# Designing a minibinder for ribosomal protein eL38

The target is eL38, a protein of the large ribosomal subunit in Saccharomycetales yeasts. The site spans several strands and nearby loops, including the start of the chain.

Target sequence: MAREITDIKQFVELARRSDVKTATIKTHTISKSNGKKVNQTKFKVRGTKYLYTLIVNDEGKAKKLVQALPPTLKVTQV

Starting binder, a helical design of 81 residues: PSEADLMEAFLIRKLRRHSPEARRIIRKLRRVARLMPSDAARETFLDDLNDTFIYNRANADQKLLAMLDKKIAELEAAQRQ

Here is the predicted structure of the unmutated complex.
């Protein structure tokens, strides 16, 4: 199971590490108990030892995070 | 056990509990494990399979089998070069 990070600032710091070369961004639609559907965005970065995941439910924050990622990362959106 | 081995074991446990095609999928997972050139690549692929299982429950078996068949074909073709 990938290692989950819950703090966006901590995730950005991980993404800036020299051993992190790639990032993957995946958006999934989930249904809430009230029947409402929301988008969940997962950000994944690969370090030497672990794959790290951040889950972002706020679309605005997810868009800002894409802009905050280091330009040196190979980013794949799925 | 490696991180990839742990990730695989968790996925297999979920498959055995919830998937009618578990034996077929597990056989293909073992073949990928033998063919994959690095633990990092294997971990990335296993994470993709896990997401597919979680987010595509109604069609999970079909999608997992398709991903596995495609990956095995790619790996076997690369090995022949």
């Amino acid at each position: 199971m990938a290692r989950e990070i819950t703090d966006i600032k901590q995730f950005v710091e991980l993404a800036r590490r020299s051993d992190v070369k790639t990032a993957t961004i995946k958006t999934h639609t989930i249904s809430k108990s009230n029947g409402k559907k929301v988008n969940q965005t997962k950000f994944k970065v690969r370090g030497t030892k672990y794959l790290y995941t951040l889950i972002v439910n706020d679309e605005g924050k997810a868009k800002k995070l894409v802009q905050a990622l280091p330009p040196t990362l190979k980013v794949t959106q799925v | 056990p490696s991180e990839a081995d742990l990730m695989e074991a968790f996925l297999i446990r979920k498959l055995r509990r919830h998937s009618p095609e578990a034996r077929r999928i597990i056989r293909k997972l073992r073949r990928v494990a033998r063919l994959m050139p690095s633990d990092a690549a294997r971990e990335t692929f296993l994470d993709d399979l896990n997401d597919t299982f979680i987010y595509n429950r109604a069609n999970a078996d079909q999608k997992l089998l398709a991903m596995l068949d495609k990956k095995i074909a790619e790996l076997e073709a690369a090995q022949r070069q």

All structures and binding outcomes here come from computed models, not measurements. Each step makes replacements in the parent, the best binder so far.

## Step 1

Problem: On binder helix 3, I54 has no steady target contact, while Y55 lies against target H28, I30 and K42 and hydrogen-bonds to Q40 and K42. Would I54E with Y55E hurt the binder's grip?

Solution: No, predicted binding improves greatly, and this becomes the parent. E55 keeps the contact with target H28 and forms a salt bridge with K42, while E54 finds no steady partner. Extra negative charge probably suits this lysine-rich surface, though either replacement could be responsible.

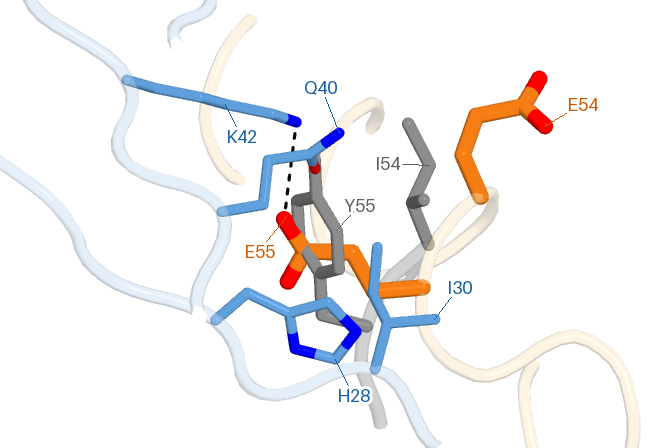
Y55E and I54E, with old side chains gray, new ones orange, and target H28, I30, Q40 and K42 blue. Here and below, any dashes link polar atoms that lie close in one sampled model; the text counts only contacts that most of the models share.

## Step 2

Problem: Binder M7, on helix 1, touches target M1. On helix 3, E43 pairs with target R46, and E55 with target K42. Would M7F, E43N and E55I help or hurt the interaction?

Solution: Hurt, severely, in the prediction, so the parent stays. The variant cannot be placed reliably on the target. Removing acidic partners may contribute, as may the bulkier phenylalanine.

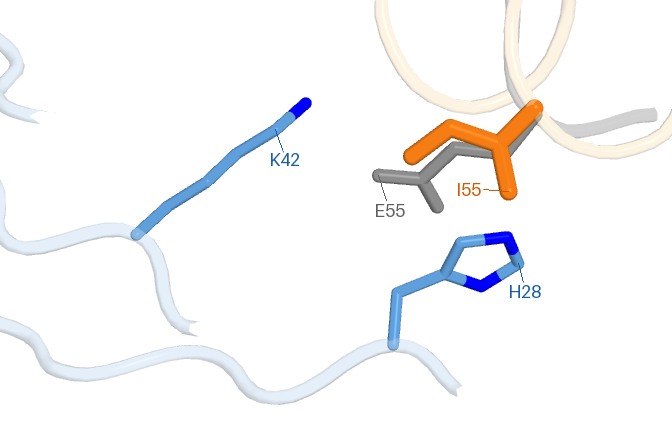
E55I overlaid on the parent's pose, near target H28 and K42.

## Step 3

Problem: On helix 3, binder E43 and D48 form salt bridges with target R46 and K26, respectively. Is the E43Q, D48A variant worse at binding than the parent?

Solution: Yes, it is predicted to be far worse and is dropped. No dependable complex emerges. Glutamine can still hydrogen-bond, whereas alanine offers lysine no polar partner, so D48A may be the costlier replacement.

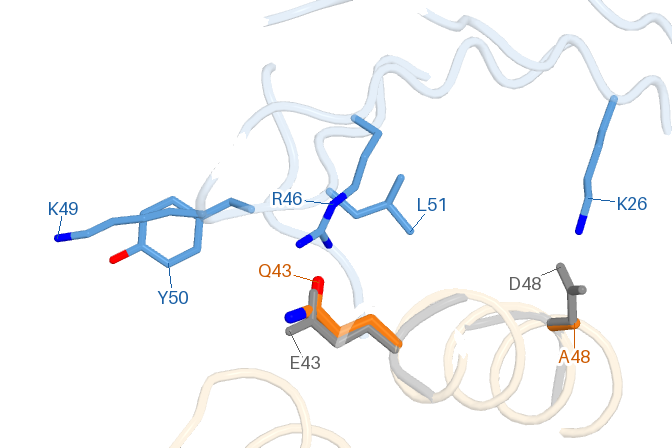
E43Q and D48A overlaid on the parent's pose, near target K26, R46 and L51.

## Step 4

Problem: Binder D39, on helix 3, has no steady partner, while E55 meets target H28 and K42. Would D39E with E55Y loosen the binder's hold?

Solution: Yes, modelled binding weakens greatly, and the parent stays. Y55 again lies against target H28, I30 and K42 and hydrogen-bonds to Q40, while binder E54 takes over the salt bridge. Charge at position 55 may matter more than broad contact, although D39E could contribute.

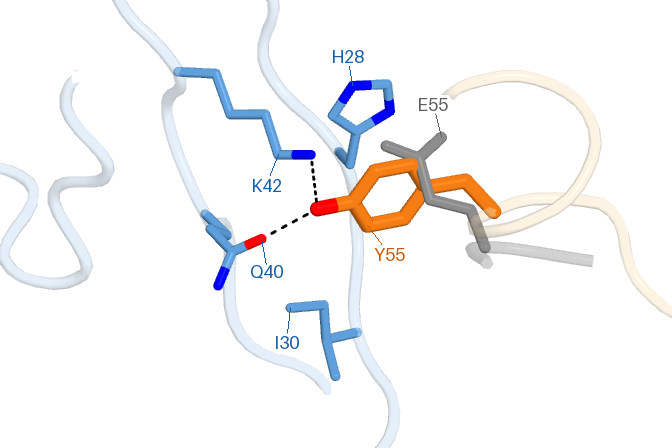
E55Y beside target H28, I30, Q40 and K42.

## Step 5

Problem: Binder E3, on helix 1, pairs with target R3 and rests against Y50. Binder N50, on helix 3, grazes target M1. Would E3W and N50I help or hurt?

Solution: Hurt, by a large computed margin, so neither is kept. The binding arrangement is uncertain, but tryptophan cannot supply the salt bridge and may be too bulky here.

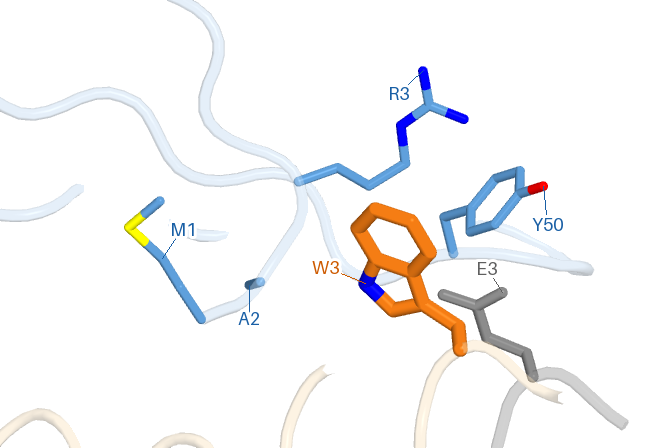
E3W beside target M1, A2, R3 and Y50.

## Step 6

Problem: Binder D47, on helix 3, pairs with target K44, touches L51 and hydrogen-bonds to the backbone of A2. Binder E55 pairs with target K42. Does the D47S, E55R variant bind less well than the parent?

Solution: Yes, far less well by prediction, and it is discarded. No trustworthy placement results. Removing acids while adding arginine near target lysines plausibly trades attraction for repulsion.

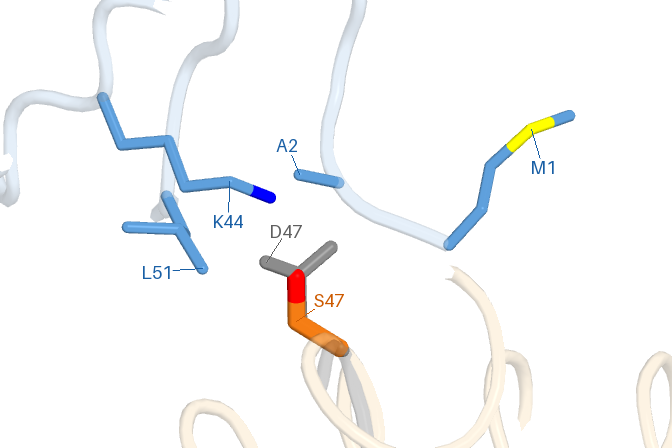
D47S overlaid on the parent's pose, near target A2, K44 and L51.

## Step 7

Problem: Binder E21 sits in a loop without steady target contact, and A40, on helix 3, just brushes target R46. Would E21N with A40M hurt the binder's grip?

Solution: Yes, binding is expected to weaken, so the parent stays. M40 now packs against target R46, and N21 has no steady partner. These contacts do not explain the decline.

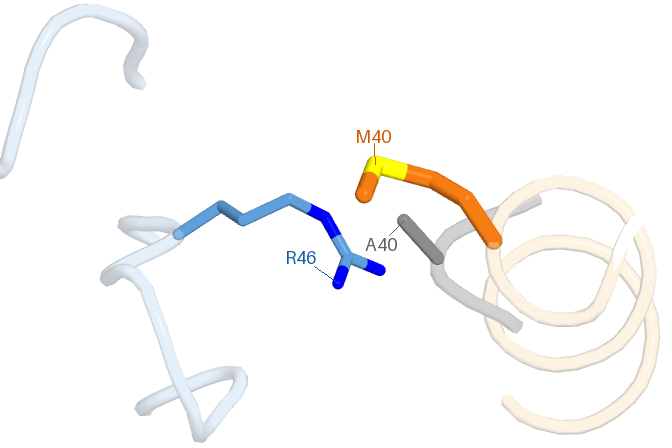
A40M beside target R46.

## Step 8

Problem: Binder D47 engages target A2, K44 and L51, and binder E55 engages target H28 and K42. Would D47N and E55Y help or hurt the interaction?

Solution: Hurt, with a large predicted loss, and both are dropped. The model settles on no reliable complex. Asparagine preserves aspartate's size without its charge, which hints that shape is insufficient, but E55Y clouds that inference.

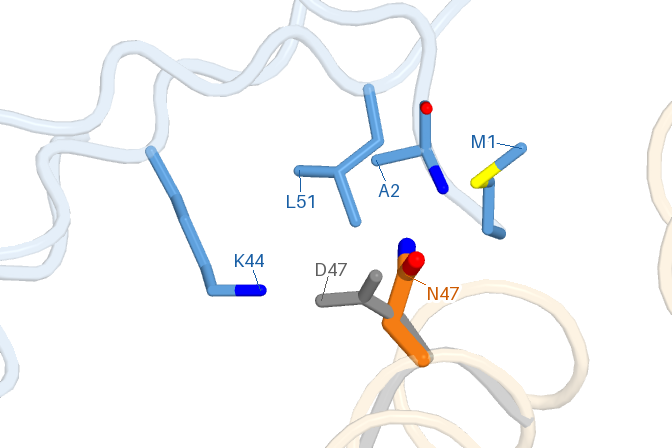
D47N overlaid on the parent's pose, near target A2, K44 and L51.

## Step 9

Problem: Binder D47 and E55 pair with target K44 and K42, respectively. Is the D47S, E55Y variant a poorer binder than the parent?

Solution: Yes, much poorer in the model, and it is set aside. Its placement is uncertain. This outcome needs no added arginine, suggesting that repulsion is not the whole explanation for step 6.

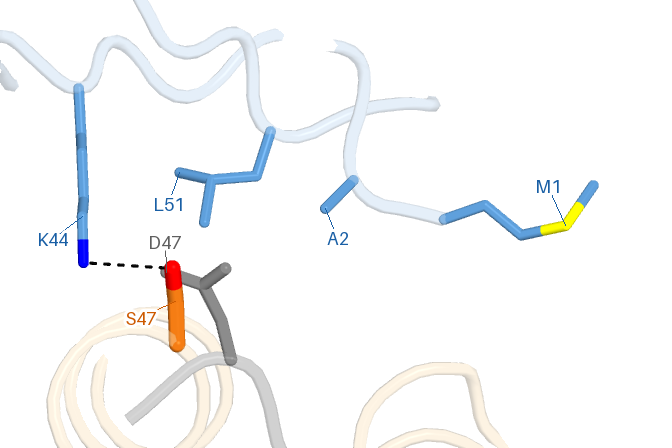
D47S beside target M1, A2, K44 and L51.

## Step 10

Problem: Binder E3, D48 and E55 form salt bridges with target R3, K26 and K42, in that order. Would E3Q, D48R and E55M weaken the binder's hold?

Solution: Yes, predicted binding falls sharply, and the parent stays. New contacts cannot be assigned reliably. Together, the replacements probably erode the charge match across the site.

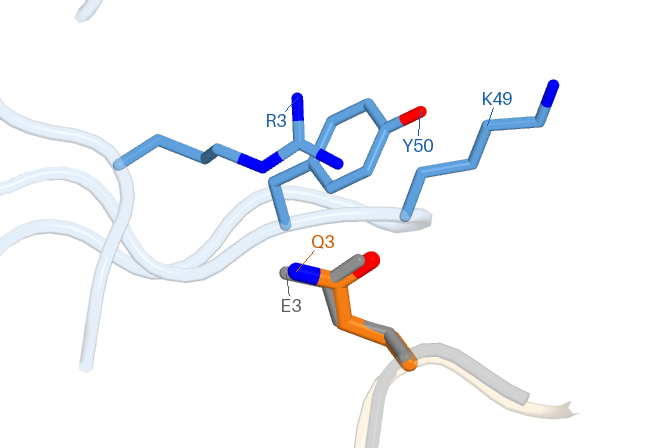
E3Q overlaid on the parent's pose, near target R3, K49 and Y50.

## Step 11

Problem: Binder F10, on helix 1, rests against target M1, while binder E55 meets target H28 and K42. Would F10M and E55Y help or hurt?

Solution: Hurt, according to the prediction, so neither carries forward. M10 still touches target M1, and Y55 recovers all its starting contacts. Another decline involving tyrosine suggests that glutamate suits position 55 better, though F10M may share the cost.

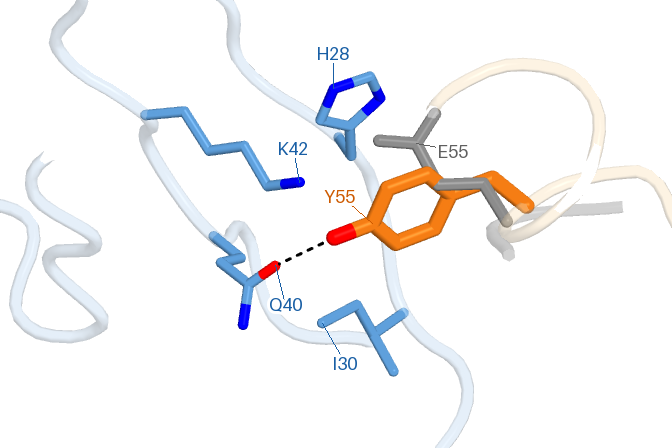
E55Y beside target H28, I30, Q40 and K42.

## Step 12

Problem: Binder D51, on helix 3, forms salt bridges with target K26, K42 and K44. Binder E55 also pairs with target K42. Is the D51W, E55L variant worse at binding than the parent?

Solution: Yes, computed binding is far worse, and the parent stays. No convincing arrangement appears. Hydrophobic side chains would likely leave the clustered lysines short of compensating charge.

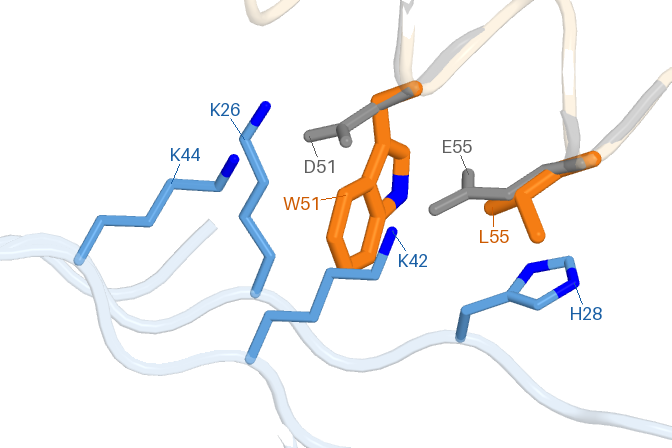
D51W and E55L overlaid on the parent's pose, near target K26, H28, K42 and K44.

## Step 13

Problem: Binder F10 touches target M1. Target R46 grazes binder A40 and pairs with binder E43. Would F10L, A40Q and E43L hurt the binder's grip?

Solution: Yes, a large loss is predicted, and all are discarded. The complex is too uncertain to read. Leucine's inability to make polar contacts at position 43 is one possible cause, and losing the ring at position 10 is another.

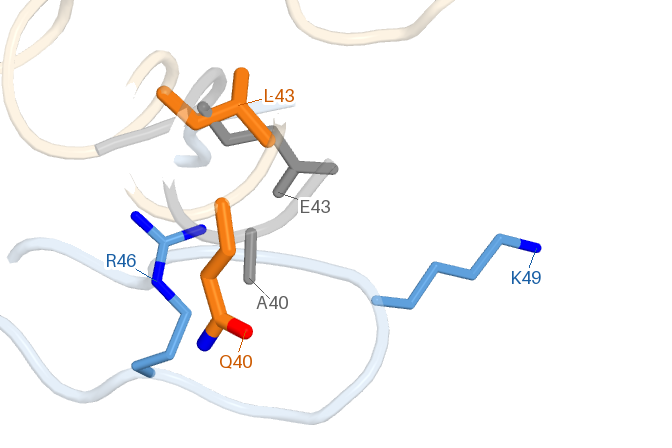
A40Q and E43L beside target R46 and K49.

## Step 14

Problem: Binder F10 contacts target M1, and binder E43 pairs with target R46. D61, on binder helix 4, has no steady partner. Would F10Y, E43Q and D61E help or hurt?

Solution: Help, in the prediction, and this becomes the parent. Q43 hydrogen-bonds to target R46 and the backbone of K49 and L51. Binder Y10 rests on target M1, now joined by binder N50, while E55 loses its salt bridge.

Glutamine's amide can donate hydrogen bonds, which may offset its lack of charge, but no replacement is isolated here. The result also points toward D48A as the liability in step 3.

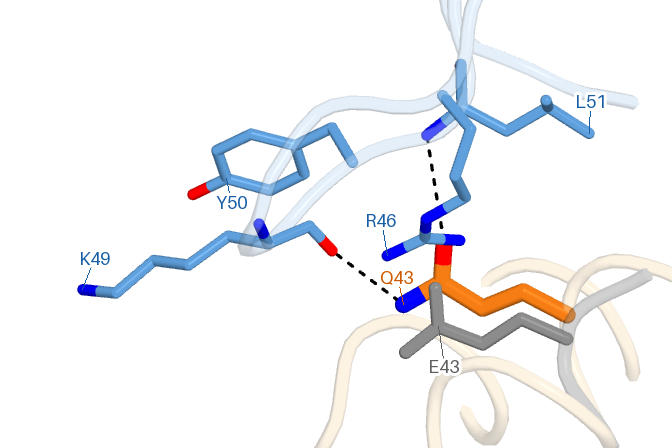
E43Q beside target R46, K49, Y50 and L51.

## Step 15

Problem: Binder D47 still engages target A2, K44 and L51, while binder E55 now touches only target H28. Does the D47N, E55L variant bind less well than the parent?

Solution: Yes, it is predicted to bind far less well and is dropped. It has no dependable placement. Since E55 already lacks a salt bridge, losing the one from D47 is a plausible cause, although overall charge may also matter.

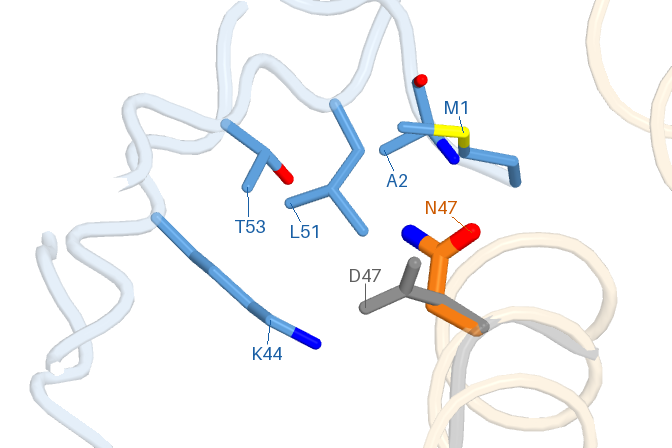
D47N overlaid on the parent's pose, near target A2, K44, L51 and T53.

## Step 16

Problem: Binder E3 meets target R3 and Y50, while binder E54 only skims target K42. Would E3D with E54D loosen the binder's hold?

Solution: Yes, expected binding drops steeply, and the parent stays. The model gives no reliable contacts. Both replacements preserve charge but shorten the side chain, so reach may matter, perhaps especially at position 3.

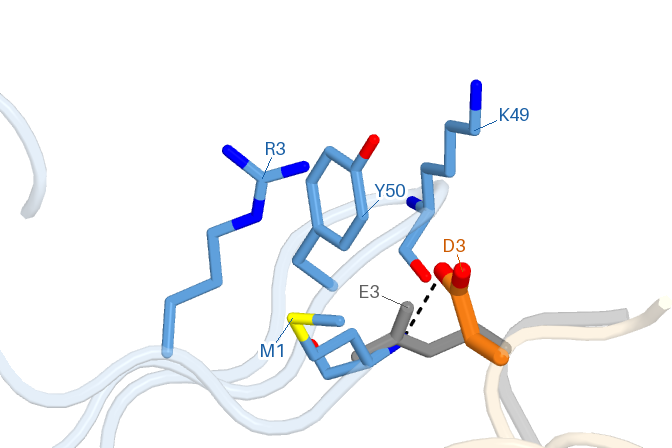
E3D beside target M1, R3, K49 and Y50.

## Step 17

Problem: Binder T44, on helix 3, lightly touches target L51, and A58, in a binder loop, has no steady partner. Would T44D and A58E help or hurt the interaction?

Solution: Help, by prediction, and both are kept. D44 forms a salt bridge with target R46, while E58 makes no steady contact. Binder D47 loses its hydrogen bond to target A2, and binder N50 its packing against target M1. Giving the arginine an acidic partner again may outweigh these losses, though E58's charge could also help.

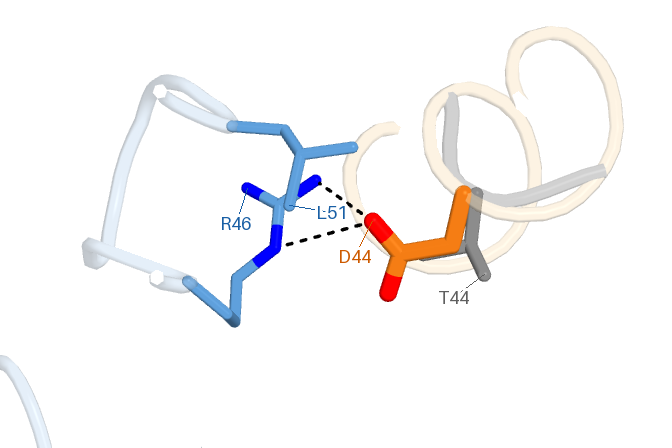
T44D beside target R46 and L51.

## What the target wants

The best design comes from step 17 and carries F10Y, E43Q, T44D, I54E, Y55E, A58E and D61E. Its interface is modelled with confidence, and its predicted binding is far better than the starting binder's.

Final sequence: PSEADLMEAYLIRKLRRHSPEARRIIRKLRRVARLMPSDAARQDFLDDLNDTFEENRENAEQKLLAMLDKKIAELEAAQRQ

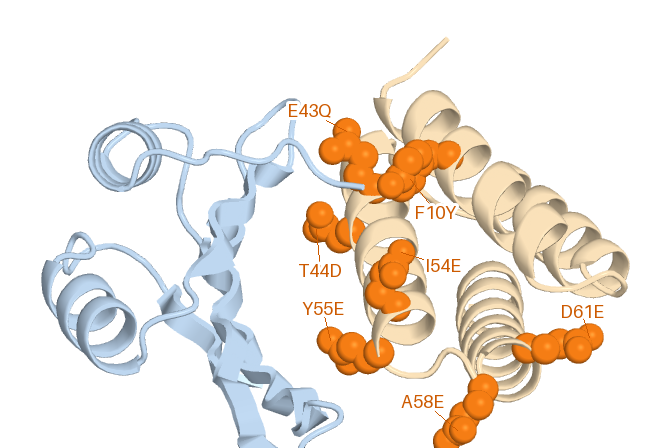
The final complex, with the target pale blue, the binder pale orange, and side chains that differ from the start as orange spheres.

The predictions favor an acidic face on binder helix 3, with D47, D48 and D51 meeting the target's K26, K42 and K44 cluster, and binder D44 meeting target R46. Binder position 43 accommodates a glutamine that hydrogen-bonds to that arginine and the target backbone. At position 55, beside target H28, designs with glutamate fare best.

On binder helix 1, they favor a glutamate at position 3 long enough to reach target R3 and Y50, with methionine at 7 and an aromatic ring at 10 against target M1.

Because the replacements come in groups, each preference is an inference. Taken together, the predictions argue against neutralizing or reversing the central acids, shortening E3, or trading a salt bridge for hydrophobic bulk.